Variants of a minibinder against a Pseudonocardiaceae NAD(P)-binding protein

A leucine sits in the middle of this site, on a strand of the target, an NAD(P)-binding protein from Pseudonocardiaceae. Its backbone pairs with a 77-residue minibinder, and proline-rich loops lie to either side. All structures and binding changes here are computed predictions, not measurements.

Target sequence: MSGKNALILAGTGMLDKVVQTLIVEGWQVVLPSRRYNPIAFRGTENGSGTAARRALRPKGHLPTVGRDAPGYATWVEAQWERPHELARAAEKALARPADLLVAWVHDSDRRSVIGAVESLLDPSAPVVEVAGGRGSGPTDDPAEPALPGHPTQQVLLGTVSERDSGRALAQAEIVEGVLTAVRRALDGRPSSLHQLGQRRPLP

Starting binder: MSLEEKLKNFMRKEEKSDQEISDYVPEFIKKYGAYVRNYLVTIGGIPHIGVYLNNKLVLFYEYDEKKKVYKRIPVKR

Predicted structure:
Amino acid sequence: MSGKNALILAGTGMLDKVVQTLIVEGWQVVLPSRRYNPIAFRGTENGSGTAARRALRPKGHLPTVGRDAPGYATWVEAQWERPHELARAAEKALARPADLLVAWVHDSDRRSVIGAVESLLDPSAPVVEVAGGRGSGPTDDPAEPALPGHPTQQVLLGTVSERDSGRALAQAEIVEGVLTAVRRALDGRPSSLHQLGQRRPLP
Amino acid sequence: MSLEEKLKNFMRKEEKSDQEISDYVPEFIKKYGAYVRNYLVTIGGIPHIGVYLNNKLVLFYEYDEKKKVYKRIPVKR
């Protein structure tokens, strides 16, 4: 029986609303990062089991979703520079192979970190990669997926909002675009590129 | 015949649903061993789907709200 287990490699709180949405939908999310993410239980202090989850409510960063969310997030201390150690820490927090990977990792670490966690994923698990693109449109050289054996939705971030020309791409737009990619991934759709926003036009 | 020409022939219909534009991917990869991906973008509030072969945009479709289908348009780059 596969569960709803996600591994999210983001490092900061920029994707917290994505995590929030998954928790509300019953997902168990593992968040490896250098800094503690308050949206989550601490993996090293309280474990990741059901009993620990019920004793410590996921609050502070989920006030709008209520106190009895069906899922939860677990933070584990990890560093991109130590991908083997990151994978071991993530493995301890995962109750079973992850059914989804969402990764927003610097290009310099992306292949090593995402490669290190491949064995933690269900063999059929989709991947969502987020990358800060330098341009908009199809003529840029988008990187190939870090895990070619997994269907991958790649979100390419532009600098200018599609909805409100002349302003930068907002966090809310990024969250919406990543959630669209996650839904497409979970629907079993083929690998795709998602251009979110566009290159800033010259005056 | 190049892979690009094979892809254009494989997807010769001018109007397609989202599903039809994406369903070719595993079939084309299996038949020709080529890396193909959809390219999803919204331009001026209108959804577009491109077909990317070996990191090059080869086909481009624009959503026609009246017909509720994607219609092929020229690749501008």
């Amino acid at each position: 029986m596969s569960g709803k287990n996600a591994l999210i490699l983001a490092g900061t709180g920029m994707l917290d609303k994505v995590v929030q949405t998954l928790i509300v939908e019953g997902w168990q999310v593992v968040l490896p990062s250098r800094r503690y993410n308050p949206i989550a239980f601490r993996g090293t202090e309280n474990g990741s089991g059901t009993a620990a989850r019920r004793a410590l409510r996921p609050k502070g960063h989920l006030p709008t979703v209520g106190r009895d969310a069906p899922g939860y997030a677990t933070w584990v201390e990890a560093q991109w520079e130590r991908p083997h150690e990151l994978a071991r820490a993530a493995e301890k927090a995962l109750a079973r192979p992850a059914d989804l990977l969402v990764a927003w990792v610097h290009d310099s670490d992306r292949r090593s970190v995402i490669g290190a966690v491949e064995s933690l994923l269900d063999p059929s698990a989709p991947v969502v990669e987020v990358a800060g693109g330098r341009g908009s449109g199809p003529t840029d050289d988008p990187a190939e997926p870090a895990l070619p054996g997994h269907p991958t939705q790649q979100v390419l971030l532009g600098t200018v909002s599609e909805r409100d020309s002349g302003r930068a791409l907002a966090q809310a737009e990024i969250v919406e675009g990543v959630l669209t990619a996650v839904r497409r991934a979970l629907d079993g759709r083929p690998s795709s590129l998602h251009q979110l926003g566009q290159r800033r036009p010259l005056p | 015949m190049s892979l690009e020409e094979k892809l254009k022939n494989f997807m010769r219909k001018e109007e397609k649903s989202d599903q039809e534009i994406s369903d070719y991917v595993p079939e084309f990869i299996k038949k020709y061993g080529a890396y193909v991906r959809n390219y999803l973008v919204t331009i001026g509030g209108i959804p577009h789907i491109g077909v990317y072969l070996n990191n090059k945009l080869v086909l481009f479709y624009e959503y026609d709200e009246k017909k509720k289908v994607y219609k092929r348009i020229p690749v501008k780059r």

Residues numbered above 100 below are the target's, and the rest are the binder's. The binder's first strand pairs with that leucine, L193, and with Q195, while its second helix faces R184, R189 and P190.

The first variant is N38->L, at a strand residue that touches the target only through backbone hydrogen bonds with L193. It is predicted to bind more tightly and becomes the current lead. L38 keeps that pairing, extends it to S191 and rests against P190 and S192. A nonpolar side chain probably suits the proline ring and steadies the paired strands.

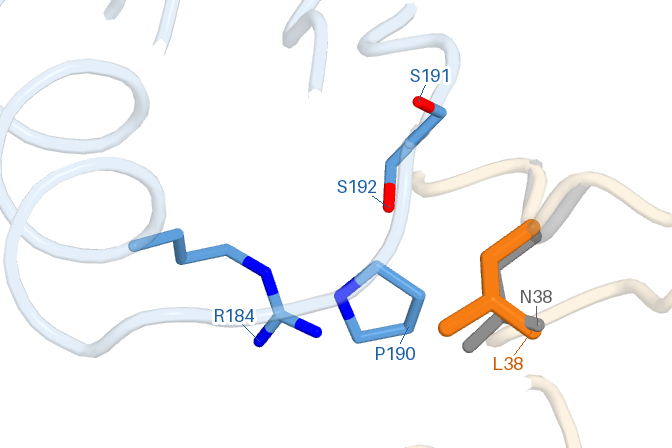
N38->L, with the old side chain gray, the new one orange, and target R184, P190, S191 and S192 blue. In every panel, a dashed line is a polar contact in that particular model; some don't hold up in repeat predictions, and the text doesn't count them.

Next come D18->E, L38->I, V41->P and N55->G. Helix residue D18 forms salt bridges with R184 and R189, L38 lies on P190 and S192, strand residue V41 touches Q195, and loop residue N55 meets D141. This variant is predicted to bind far more weakly, and no reliable complex emerges. Proline is my main suspect, since it tends to disrupt strands, but its effect is not isolated.

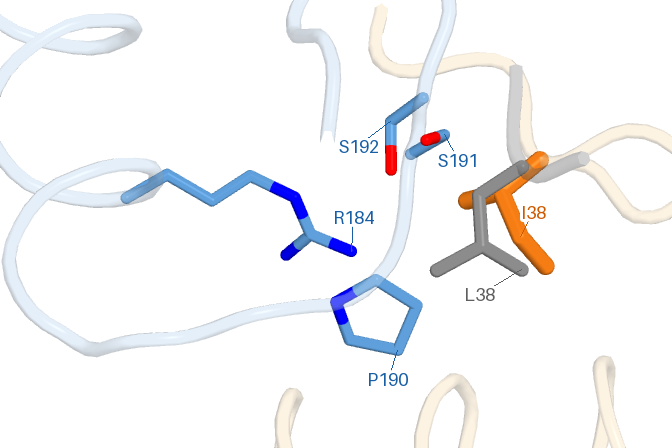
L38->I beside target R184, P190, S191 and S192.

Q19->L, N55->D and R77->L change a helix residue hydrogen-bonded to R189, the contact with D141, and a terminal residue with no lasting partner. Much weaker binding is predicted, and the binder cannot be placed with confidence. An aspartate near D140 and D141 may be repelled, and leucine cannot supply the bond to R189.

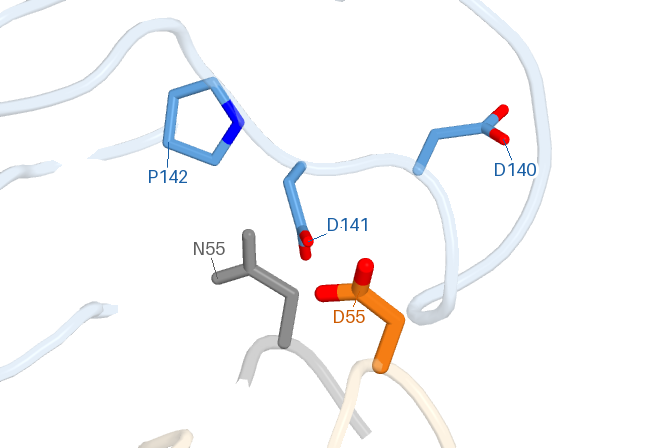
N55->D beside target D140, D141 and P142.

Another variant combines L40->F, N55->I and F60->L. L40 lies against R184, S192 and H194 and pairs with L193 and Q195; N55 touches D141, and F60, in the third strand, has no stable target contact. The combination is predicted to bind more weakly. F40 retains the leucine's partners and I55 grazes P142, but the helix loses its salt bridge to R184 and the packing of S22 and V25 on P190. That loosening may explain the cost.

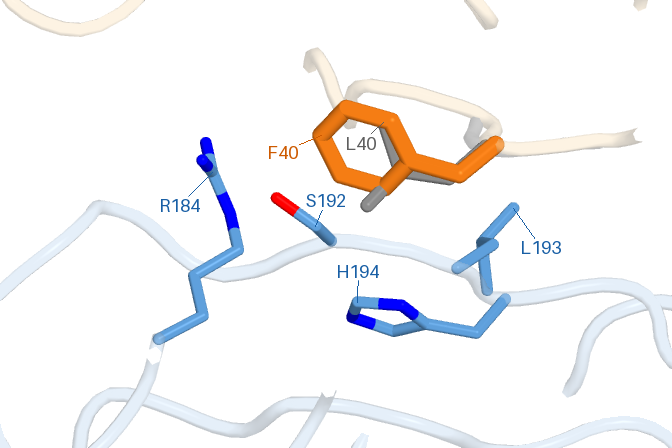
L40->F among target R184, S192, L193 and H194.

L38->S and T42->R replace the leucine on P190 and S192 and a first-strand threonine that just reaches E162. The prediction is far weaker binding, with no dependable binding geometry. Serine probably gives up useful nonpolar packing, though the arginine may contribute too.

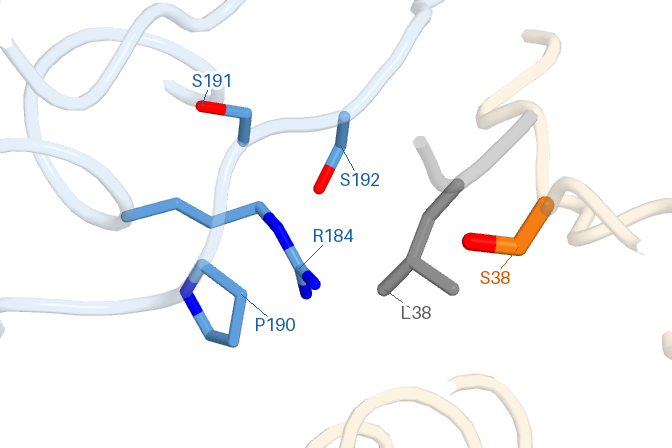
L38->S near target R184, P190, S191 and S192.

L40->F, V41->A and T42->K alter consecutive strand residues: the first lies on R184, S192 and H194, the second on Q195, and the third brushes E162. Predicted to bind far more tightly, this variant becomes the current lead. F40 and A41 keep the old partners, while K42 settles against E162 and bonds through its backbone to Q198. P26 gains contact with P190, although D18 loses both salt bridges. Lysine near a glutamate is plausibly helpful, as is a smaller residue at 41, but no single mutation can take the credit.

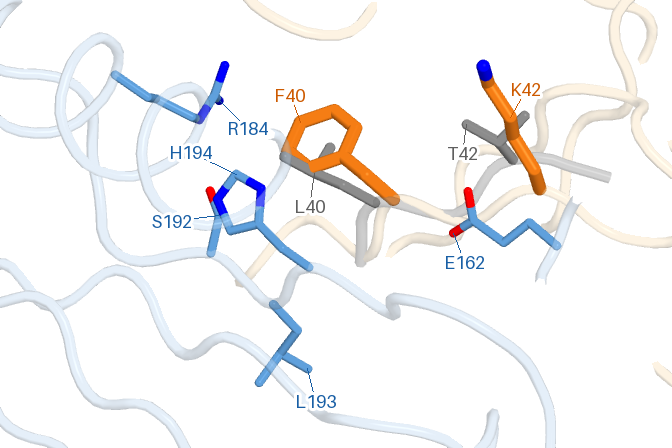
L40->F and T42->K with target E162, R184, S192, L193 and H194.

Y35->F, A41->R and I43->R affect a loop tyrosine hydrogen-bonded to E144, the alanine on Q195, and a strand residue skimming Q198. The variant is expected to bind much more weakly. Lacking the hydroxyl, F35 leaves E144. R41 still touches Q195, R43 hardly reaches E162, and K42 loses its bond to Q198. Two hydrogen bonds seem to be traded for arginines that find no salt bridge.

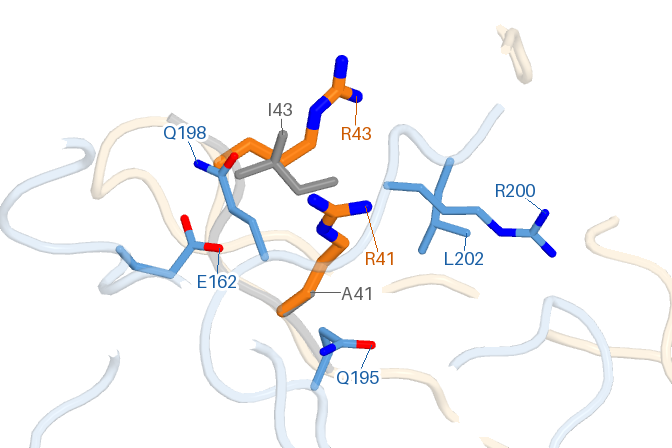
A41->R and I43->R with target E162, Q195, Q198, R200 and L202.

P26->M and K42->T change a helix proline touching P190 and the lysine against E162. Predicted binding is tighter, and both mutations enter the current lead. M26 reaches R189 as well as P190, and S22 hydrogen-bonds to R184 and R189. The restored T42 stays on E162 without the Q198 bond, so the lysine is dispensable. Methionine may offer both longer reach and a more regular helix.

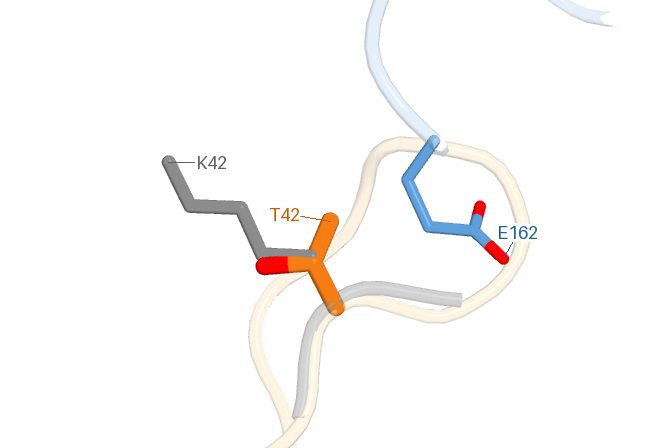
K42->T beside target E162.

Y39->R, K56->L and L57->K come next. Y39 rests on P138 and Q195, while in the third strand K56 grazes D140 and L57 touches P138. Together they are predicted to make the binder bind far more weakly. R39 contacts L193 and hydrogen-bonds to Q195, but L56 and K57 have no lasting partners. Charged side chains are probably poor replacements for the nonpolar cover over P138.

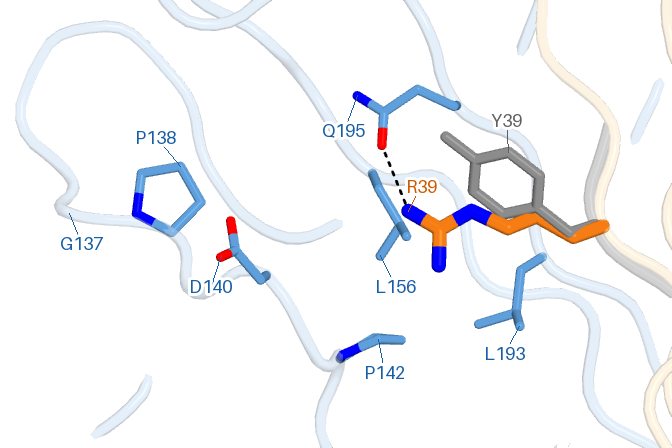
Y39->R with nearby target residues including P138, L193 and Q195.

V36->Q and L38->H replace a strand valine lightly touching S191 and the leucine paired with L193. Binding is predicted to be much weaker, and the complex is too uncertain to read contacts from. As with serine, a polar residue at 38 may be a poor match, though Q36 could share the blame.

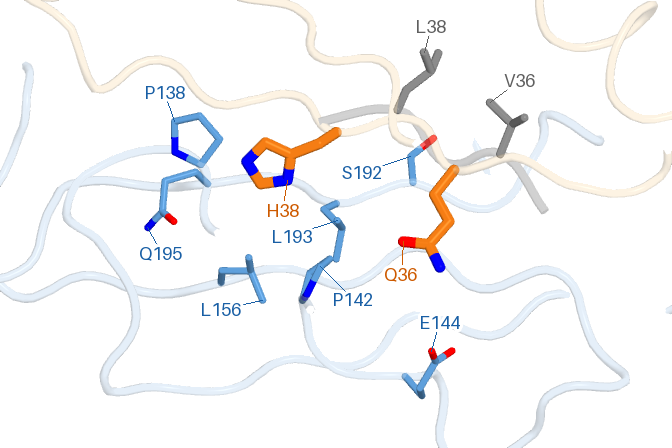
L38->H and V36->Q laid onto the earlier design's pose, near target S192, L193 and Q195.

Y35->M and R37->M change the tyrosine bonded to E144 and a strand arginine that bonds to Q154 and the backbone of P142 and A143 while lying across S191 and L193. This pair is predicted to bind far more weakly. M35 makes no stable contact, and M37 merely rests on P142 and S191. The likely cost is the polar network, which methionine cannot rebuild.

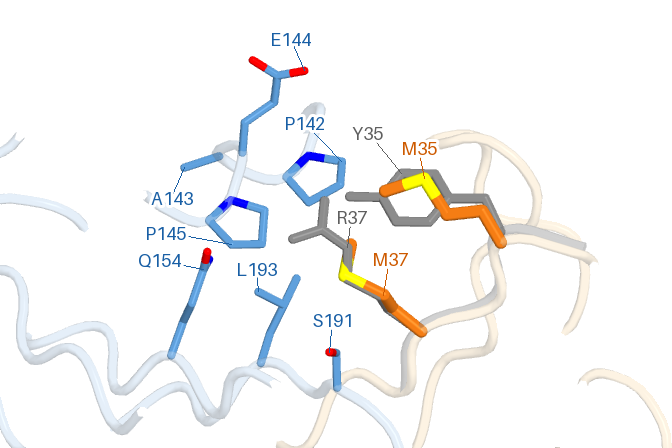
R37->M and Y35->M with target residues including P142, A143, E144 and Q154.

D23->E and L38->Y enlarge a helix aspartate salt-bridged to R189 and the leucine paired with L193. Predicted binding weakens sharply. Y38 keeps the pairing and touches P190, but E23 loses the salt bridge, and S22, M26 and I29 each lose a contact. The large ring may be crowding the helix away, or the longer acid may miss its partner.

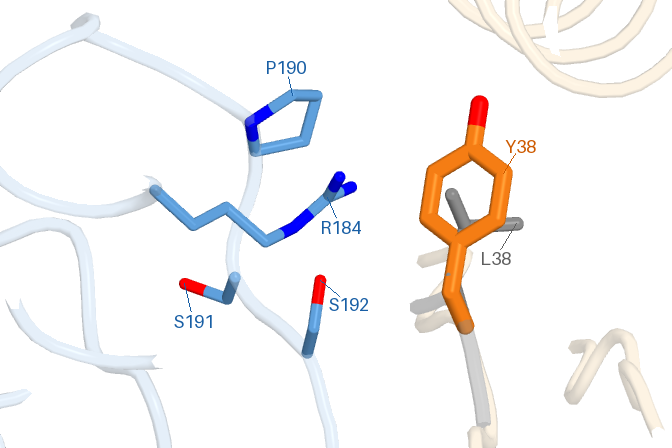
L38->Y near target R184, P190, S191 and S192.

S22->L and I29->W both fall in the second helix, where S22 bonds to R184 and R189 and I29 touches P190. The variant is predicted to bind much more weakly. Neither new side chain holds a target contact, and D23 loses R189. This face of the helix seems to need the small hydroxyl, or to have little room for bulk.

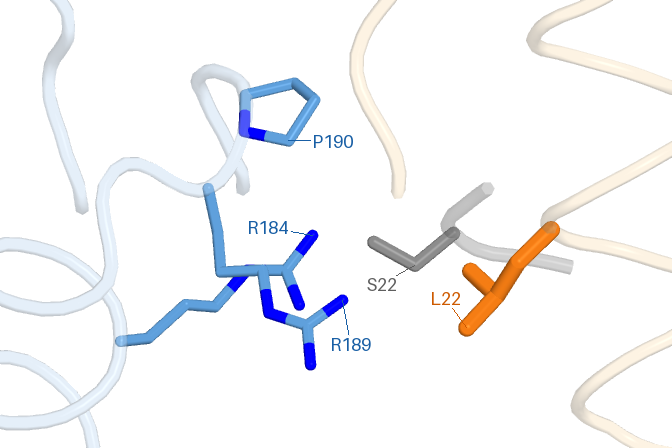
S22->L facing target R184, R189 and P190.

S22->I, Y39->Q and F40->E replace that same serine, the tyrosine on P138 and Q195, and the ring against R184, S192 and H194. Far weaker binding is expected, and no credible docking remains. Losing the hydroxyl and two large packing surfaces probably outweighs any attraction between glutamate and R184.

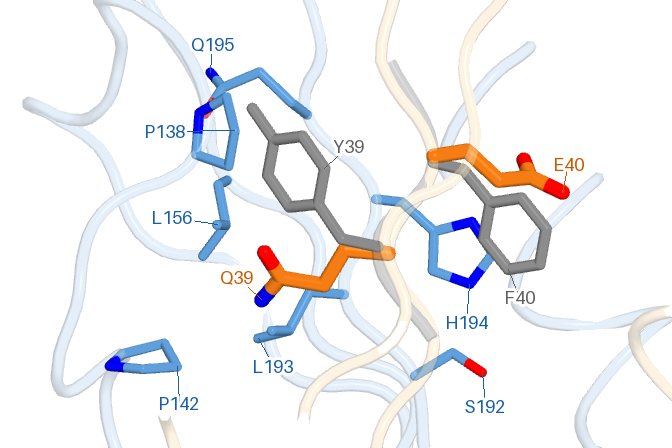
F40->E and Y39->Q laid onto the earlier design's pose, near target P138, S192, H194 and Q195.

Q19->K, Y39->V, F40->L and Y52->L span the interface. Q19 brushes R189, Y39 lies on P138 and Q195, and F40 on R184, S192 and H194. In the second strand, Y52 bonds to the T139 backbone and touches T139, P142 and L193. This variant is predicted to bind more tightly and takes over as the current lead. K19 lies along R189, V39 keeps P138, L52 keeps P142, and L40 retains R184, H194 and the strand pairing. D18 regains both salt bridges, though D23 loses its own. Smaller nonpolar residues may let the binder seat better, but the four effects cannot be separated.

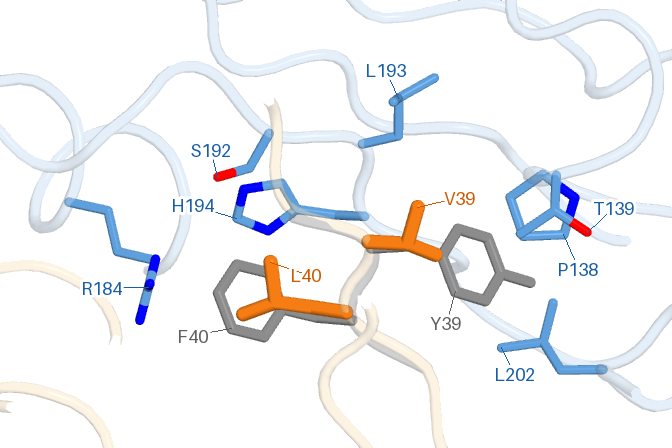
F40->L and Y39->V with target residues including P138, R184, L193 and H194.

That variant is the best overall and is predicted to bind far more tightly than the start. It carries Q19->K, P26->M, N38->L, Y39->V, V41->A and Y52->L, and its interface is modelled with confidence.

Final binder: MSLEEKLKNFMRKEEKSDKEISDYVMEFIKKYGAYVRLVLATIGGIPHIGVLLNNKLVLFYEYDEKKKVYKRIPVKR

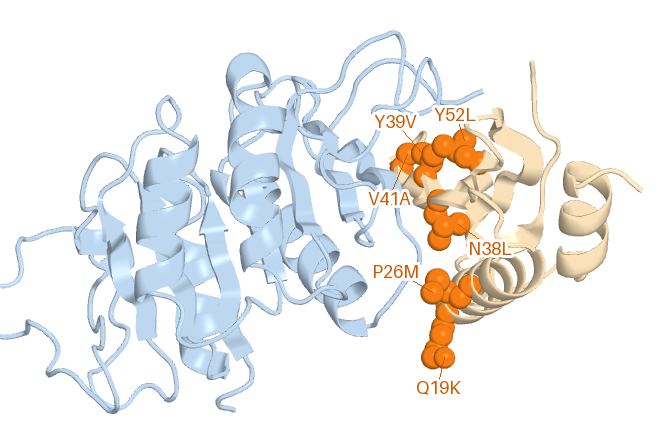
The final complex, with the target pale blue, the binder pale orange, and side chains that differ from the start as orange spheres.

For this target, the predictions favor a binder strand that pairs with S191, L193 and Q195 through positions 38 and 40. Leucine at 38 is the best-supported choice, being the only mutation tested alone. Position 40 accepts leucine or phenylalanine, depending on its neighbours, and alanine suits 41. Nonpolar surfaces at 25, 26, 39 and 52 cover the target's prolines, and they need not be aromatic.

Around that core, the predictions favor specific polar partners: aspartate at 18 and serine at 22 for R184 and R189, tyrosine at 35 for E144, and arginine at 37 for Q154 and the loop around A143. They disfavor proline in the pairing strand, polar or aromatic residues at 38, charges at 39 to 41, bulk at 22 and an acid at 55, although these warnings rest largely on variants with several mutations at once.